The target is the DUF6174 domain-containing protein from Cellvibrionaceae: MKWIIYILLIFPLFTYADDLESNWKSWQSKDITTYKYNLITGAGPFGYSRYKVKVVDGVCKAKTKYIFRRTPWFWKKTSCENIMFADLYMAIRQQIEAGVHSMDITYDQKYNFVSSFSVVPDTKEEDTDWYFKVTDFKNE

The starting nanobody, the first template, numbered sequentially along its chain: EVQLQASGGGLVQAGGSLRLSCAASRSNLRFYSVGWYRQAPGKQRELVASINIFGNTNYPDSVKGRFAISRDNAENTVYLQMNSLKPEDTAVYYCNTGSRSPSGFWGQGTQVTVSS

Backbone model:
């Protein structure tokens, strides 16, 4: 008895988009409006920025400092633009849509926000790599 | 699909300056990493500046210290300030999001010509 095999359908076993949307919906469903966290951001192998982010009843305040080798640093106020979880989620969605070479996404196991992300857009252009990491999340 | 438009090119003498603009009409550019690329006749397209969503920037050695990329998210625009221009900087300049992958979206190019 002969079986006709037409096409092996290759389903992405690990779709970043599906995992991202599921975790994002889980975070939103918790309706947490008062919390704080630290954020580390960087591009390539050099300096990085640290943020302290505090959200109270949905209102965000943040401060930042840049870390580069021997520089003494102090905190300064900054806009919350692009460092809130909703912004980070949107940025990751857009990397997925762009079809970058590779990325790595980790989710907080209790709260489901993205706890770390790194991206290699193109292996020939290391200067386009970037990352962030969320640490010290507290639901207060 | 992000559609970007590069503008601000022109003819300038060596040692001069130009500012290029990269605007998006249908997408909120603040959620994208943006790169400026250039391509001279007979050469491969090369990255000359990049900026991520956090404002972190990178430059190759050939332009470091002379070029500065910036973003203004309120204007939905990314800029390339080019100073101390050299004839070797003559190229068509492009802006793009994401990566250099074949599926990447290219902005329209703008010609920069640096005369000696």

Everything here is computed, structures and outcomes alike: what decides each result is an interface score from a structure prediction model, not a laboratory assay.

What happens with S33→A/F54→R? S33, in CDR1, hydrogen-bonds to the target's W130. F54, in CDR2, packs among the target's T41, I83, L88, W130 and F132.

Result: the double mutant is computed to be strongly unfavorable, and the template stays. The model no longer places the complex reliably, so no new contacts can be read. A likely reason is that R54 brings a positive charge to a mostly apolar pocket while A33 cannot replace the serine's hydrogen bond; the two effects cannot be separated.

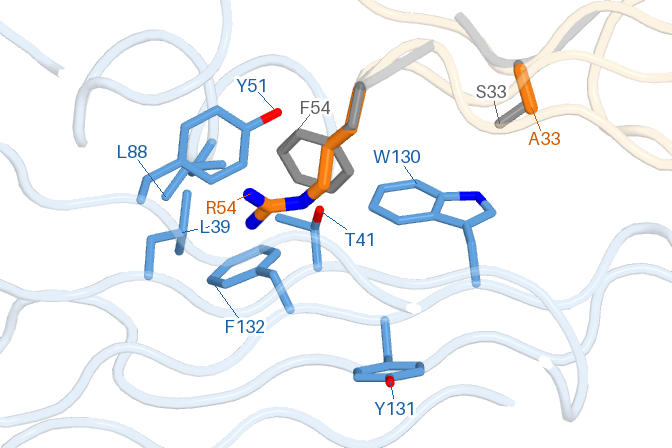
S33→A/F54→R laid onto the earlier pose, with old side chains gray, new ones orange and the target's L39, T41, Y51, L88, W130, Y131 and F132 blue. Here and below, any dashes link polar atoms that lie close in one sampled model; the description keeps to bonds found in a majority of the models.

Can CDR3 do without its arginine? The next mutant is Y59→N/R100→H. Y59, at the end of CDR2, only grazes the target's D127, while R100 forms a salt bridge with the target's D122.

Result: no real difference by the score, so the template is kept. N59 still only grazes D127, H100 has no lasting contact, and the framework residue N73 loses its hydrogen bond to the target's E81. Histidine is a weaker partner for an acid than arginine, yet the lost salt bridge carries no visible predicted penalty here.

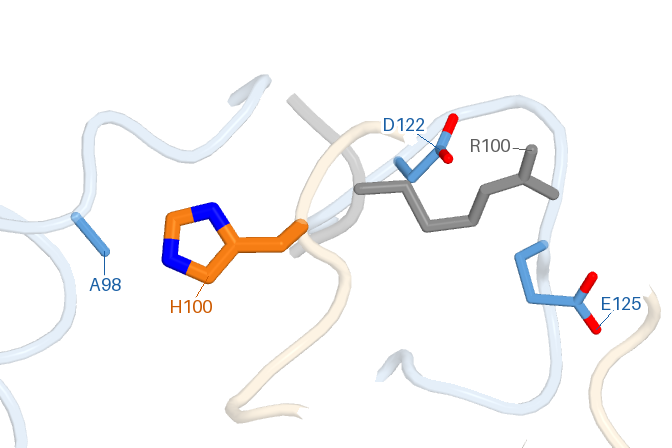
R100→H near the target's A98, D122 and E125.

What does an acid do in CDR3? This mutant is Y59→N/S101→D. Y59 is the same marginal neighbor of the target's D127, and S101 has no steady target contact.

Result: inferior by the score, and the template is unchanged. D101 also finds no steady partner, and N73 again loses its bond to E81. Since Y59→N and that same loss were tolerated in the previous mutant, suspicion falls on D101. Its negative charge may sit poorly on a target surface that includes the acidic D122, but the contacts do not show this directly.

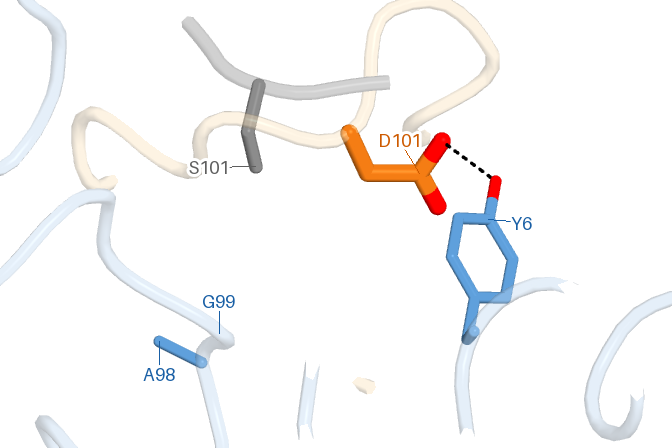
S101→D with the target's Y6, A98 and G99.

Would an acid at 33 and a small polar residue at 54 fit? The mutant is S33→D/F54→S. The template's S33 bonds to the target's W130, and F54 fills the pocket formed by T41, I83, L88, W130 and F132.

Result: this pair is computed to be far worse than the template, which remains in place. No dependable arrangement of the complex emerges. Serine is too small and polar to replace the phenylalanine's apolar packing, which probably contributes; how much D33 adds is unknown.

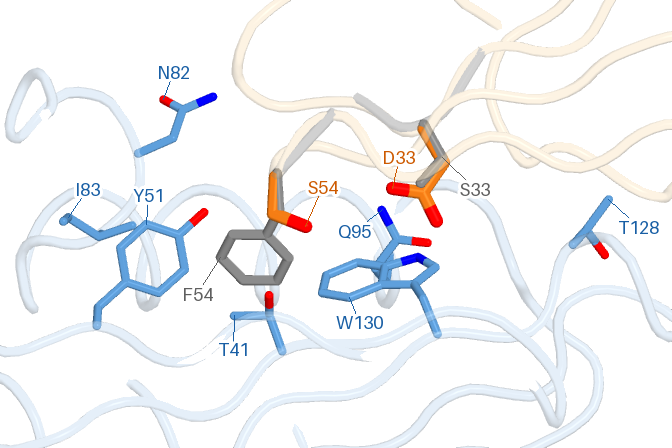
S33→D/F54→S laid onto the earlier pose, near the target's T41, Y51, N82, I83, Q95, T128 and W130.

Does CDR1 need an aromatic ring at 31? In F31→L/S33→A, the original F31 packs on the target's D87, M90 and Q94, along a helix, and S33 bonds to W130.

Result: the mutant is inferior by the score, and neither replacement is carried forward. Its binding pose is too uncertain to give new contacts. Leucine is apolar but lacks the ring, and alanine lacks the serine's hydroxyl, so either loss could matter.

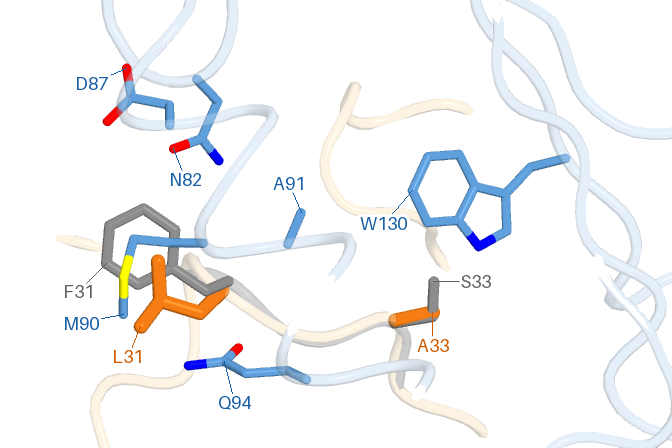
F31→L/S33→A laid onto the earlier pose, with the target's N82, D87, M90, A91, Q94 and W130.

How much rests on the charge at 30? Here R30→L is tested alone. R30, in CDR1, forms salt bridges with the target's E81 and D87, packs on E81, and makes a backbone hydrogen bond to N82.

Result: a single replacement, computed to be heavily unfavorable; the template stands. The modelled interface loses its definition. Leucine has no charge to offer two acidic residues, the most likely reason for the drop.

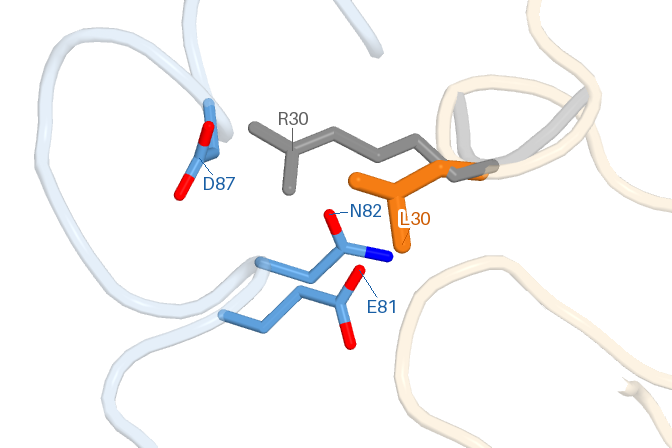
R30→L laid onto the earlier pose, with the target's E81, N82 and D87.

Are close substitutes enough? R30→K/F54→Y keeps a positive charge at 30 and a ring at 54. The template's R30 pairs with the target's E81 and D87, and F54 packs on T41, I83, L88, W130 and F132.

Result: not by the score, which puts this mutant far below the template, so both original residues remain. The model again gives no trustworthy pose. Tyrosine's added hydroxyl may be unwelcome in a largely apolar pocket, but the lysine could equally be at fault.

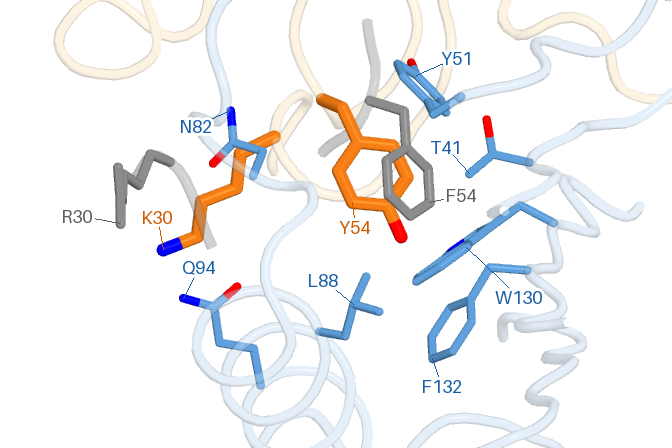
R30→K/F54→Y near the target's T41, Y51, N82, L88, Q94, W130 and F132.

Can bulky apolar side chains take over in CDR1? The mutant is R30→F/S33→M, replacing the arginine that pairs with the target's E81 and D87 and the serine that bonds to W130.

Result: strongly unfavorable by computation, with the template retained. No contacts can be assigned with confidence. Neither newcomer can replace the polar interactions: phenylalanine carries no charge, and methionine has no hydroxyl.

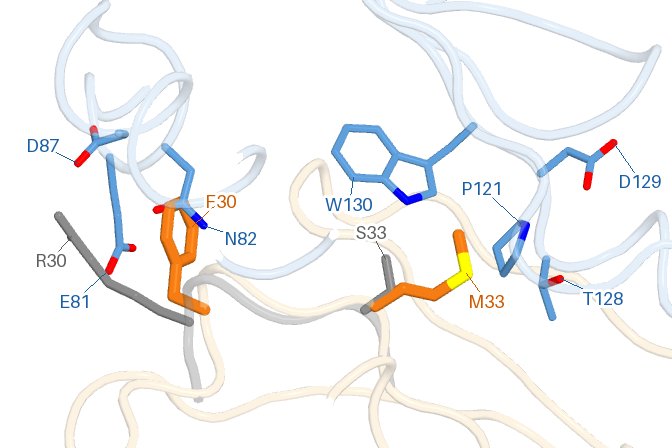
R30→F/S33→M laid onto the earlier pose, with the target's E81, N82, D87, P121, T128, D129 and W130.

What if a branched aliphatic sits at 31 and a polar amide at 53? In F31→I/I53→Q, F31 packs on the target's D87, M90 and Q94. I53, in CDR2, packs on A91 and W130 and makes a backbone hydrogen bond to N82.

Result: far inferior by the score; the template does not change. The predicted complex is too uncertain to interpret contact by contact. One position loses its ring and the other its apolar side chain, and the test cannot say which costs more.

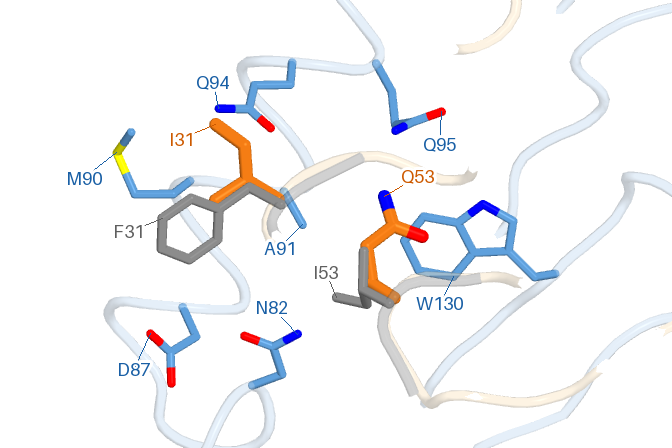
F31→I/I53→Q laid onto the earlier pose, near the target's N82, D87, M90, A91, Q94, Q95 and W130.

Can a silent CDR3 position be put to work? The mutant is L29→I/P102→R. Neither L29, in CDR1, nor P102, in CDR3, has a steady target contact.

Result: computed to be favorable, so both replacements enter the template. R102 now hydrogen-bonds to the backbone of the target's G99, packs on V100, H101 and D122, and makes a backbone hydrogen bond to D122. Y37 gains packing on E125 and S101 a hydrogen bond to D122, while F31 stops packing on D87. Arginine's positive charge plausibly suits acidic D122. I29 still touches nothing steadily, though its share is not isolated.

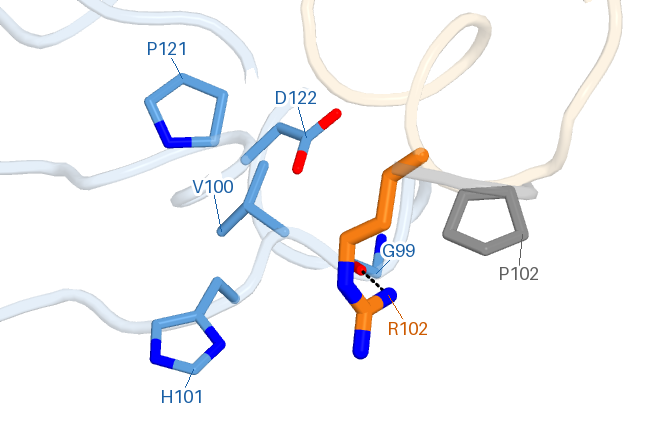
P102→R, with the old binder laid onto the new pose, near the target's G99, V100, H101, P121 and D122.

What does a hydroxyl add to the ring at 31? F31→Y is paired with G98→P in CDR3. In the new template, F31 packs on the target's M90, A91 and Q94 and makes a backbone hydrogen bond to Q95; G98 merely brushes P121 and D122.

Result: superior by the score, and both replacements are carried forward. Y31 keeps its helix packing and gains both a hydrogen bond to and packing on D87, while P98 packs on P121 and T128. L47 also gains packing on E125 and T128, and N56 on T41. Against this, R30 loses its salt bridge with E81, Y37 its packing on E125, and S101 its bond to D122. A ring with a polar hydroxyl suits a site that mixes apolar and acidic residues, but the gain belongs to the pair.

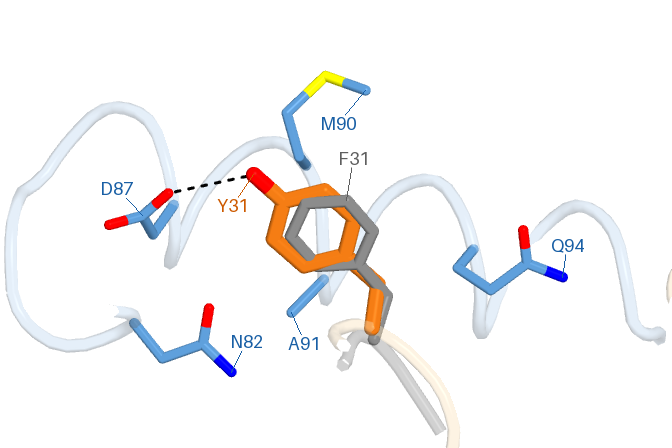
F31→Y beside the target's N82, D87, M90, A91 and Q94.

Can proline replace the isoleucine at 53? I53→P is tested alone. I53 packs on the target's W130 and makes a backbone hydrogen bond to N82.

Result: inferior by the score, so isoleucine stays. P53 keeps both contacts, but L47 loses its packing on E125 and F54 its packing on I83. The damage appears in the neighbors, perhaps because rigid proline disturbs the loop.

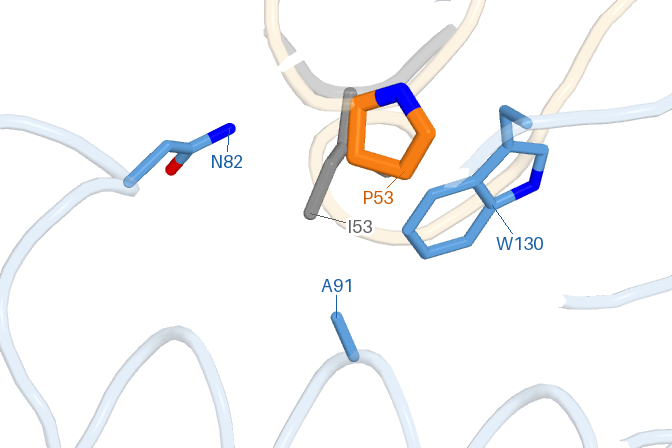
I53→P near the target's N82, A91 and W130.

Does CDR3 need the hydroxyl at 99? S99→A is a single replacement. In the current template, S99 packs on the target's A98 and no longer makes the hydrogen bond to the backbone of P121 seen at the start.

Result: computed to be favorable, and A99 joins the template. It packs on A98 just as serine did, so the listed contacts do not explain the gain. Shedding a hydroxyl with no listed partner beside an apolar residue may help.

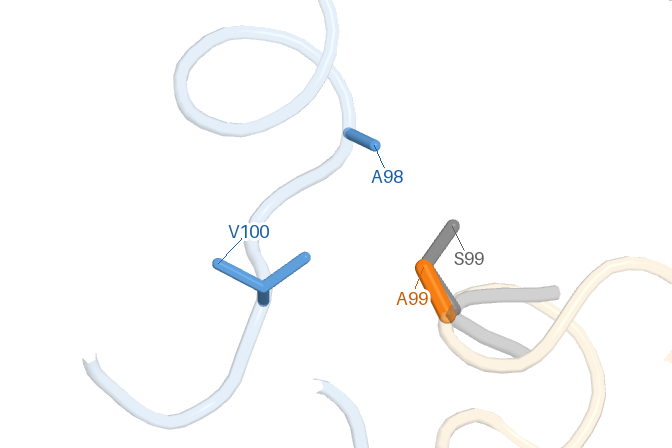
S99→A with the target's A98 and V100.

Would a larger apolar side chain at 99 do more? It is tried in S33→A/A99→L. S33 bonds to the target's W130, and A99 packs on A98.

Result: the mutant falls far below the template, which is retained. L99 does reach V100 as well as A98, and F54 gains a backbone hydrogen bond to Y51. But A33 only skims W130, and Y31 loses its hydrogen bond to D87 and its packing on D87 and A91. The lost polar contacts probably outweigh the added apolar ones, though the two replacements are not separated.

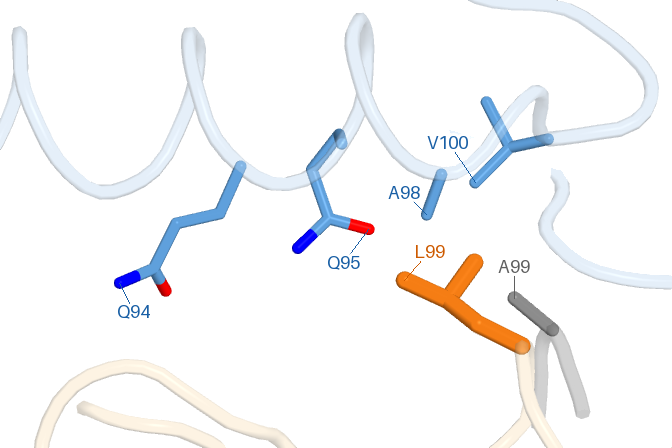
A99→L near the target's Q94, Q95, A98 and V100.

Do quieter positions matter? V34→I/S101→A changes V34, a CDR1 residue without steady target contact, and S101, which just grazes the target's D122.

Result: level with the template by the score, so nothing is carried forward. I34 remains without a steady contact, and A101 loses even the slight touch on D122. Little was there to lose, which fits the flat outcome.

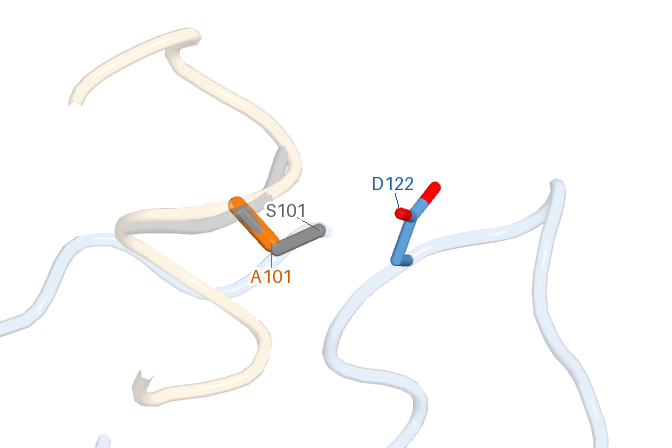
S101→A beside the target's D122.

Can a longer acid serve at 33? The mutant is S33→E/S101→A. S33 hydrogen-bonds to the target's W130; S101 grazes D122.

Result: strongly unfavorable by computation, and the template holds. The pose cannot be trusted, so new contacts stay unknown. Because S101→A was harmless beside V34→I, S33→E is the likelier culprit; its larger size and negative charge may both be poorly tolerated.

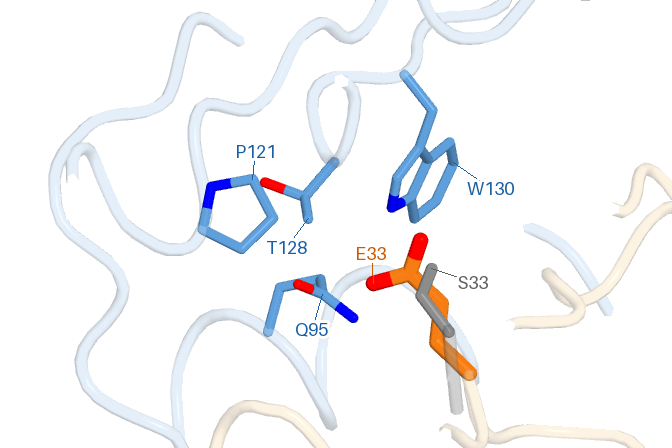
S33→E near the target's Q95, P121, T128 and W130.

Could lysine work at 54? In F54→K/Y59→L, F54 packs on the target's T41, I83, L88, W130 and F132, while Y59 barely meets D127.

Result: far inferior by the score, leaving the template as it was. The model offers no reliable complex. A charged lysine is a poor match for a mostly apolar pocket, a likely cause, although Y59→L is not tested separately.

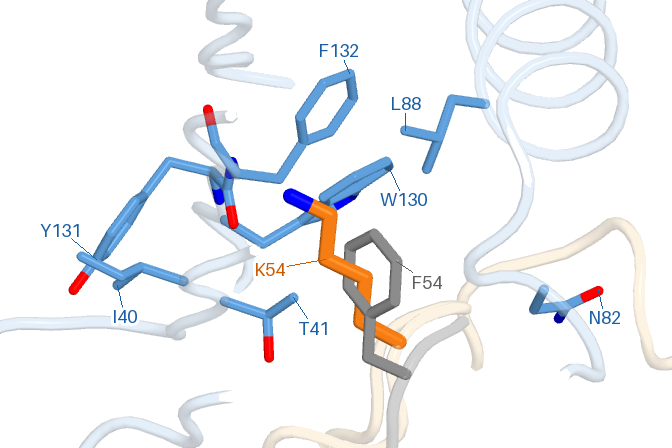
F54→K laid onto the earlier pose, with the target's I40, T41, N82, L88, W130, Y131 and F132.

Is more aromatic surface useful at the edges? The mutant is N56→F/P98→F. In CDR2, N56 hydrogen-bonds to the target's T41 and S49 and to the backbone of G42, and packs on T41 and G42. In CDR3, P98 packs on P121 and T128.

Result: computed to be far worse, so N56 and P98 remain. F56 packs more widely, on T41, G42, A43, Y48 and Y66, but has no hydrogen bonds; F98 only skims D127 and T128. S33 also loses its bond to W130, L47 its packing on T128, and F54 its packing on I83. Extra apolar contact probably does not repay the lost polar ones.

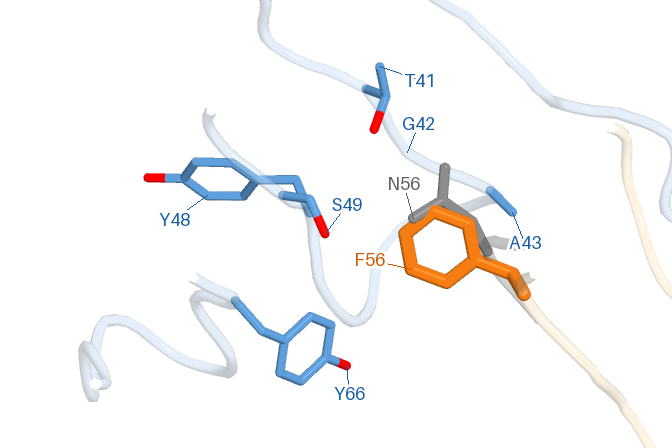
N56→F among the target's T41, G42, A43, Y48, S49 and Y66.

The overall best is the template carrying L29→I, F31→Y, G98→P, S99→A and P102→R, computed to be far superior to the start: EVQLQASGGGLVQAGGSLRLSCAASRSNIRYYSVGWYRQAPGKQRELVASINIFGNTNYPDSVKGRFAISRDNAENTVYLQMNSLKPEDTAVYYCNTPARSRSGFWGQGTQVTVSS

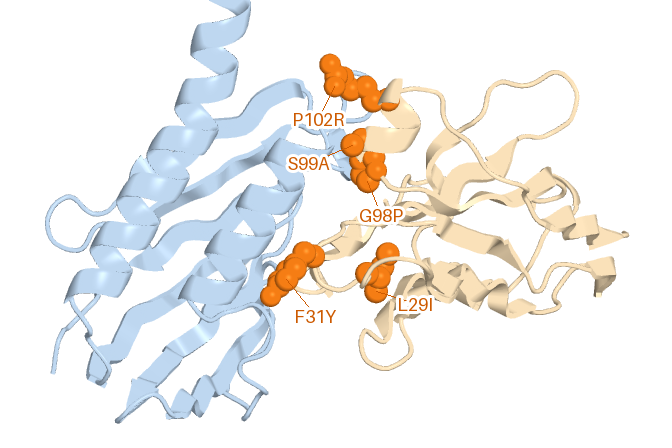
The whole final complex, with the target pale blue, the binder pale orange and the side chains that differ from the start shown as orange spheres.

What does this target want from a binder? The predictions favor a positive charge at 30, facing the target's D87: R30→L fails alone, and lysine and phenylalanine fail in pairs. At 31 they favor an aromatic ring, with tyrosine adding a bond to D87; leucine and isoleucine appear only in losing pairs. Position 33 seems to need a small, neutral, hydrogen-bonding side chain for W130, since alanine, methionine, aspartate and glutamate all do worse, though always alongside another change. Position 54 seems to want phenylalanine in its apolar pocket: arginine, lysine, serine and even tyrosine all lose, again only in pairs. Isoleucine suits 53 better than proline, and N56's polar contacts look worth keeping. In CDR3, the predictions favor arginine at 102 near D122, alanine at 99 and, as part of a winning pair, proline at 98. Position 101 tolerates alanine but probably not an acid. The main things to avoid are charge in the pocket around F54, acids at 33, and apolar bulk that costs polar contacts.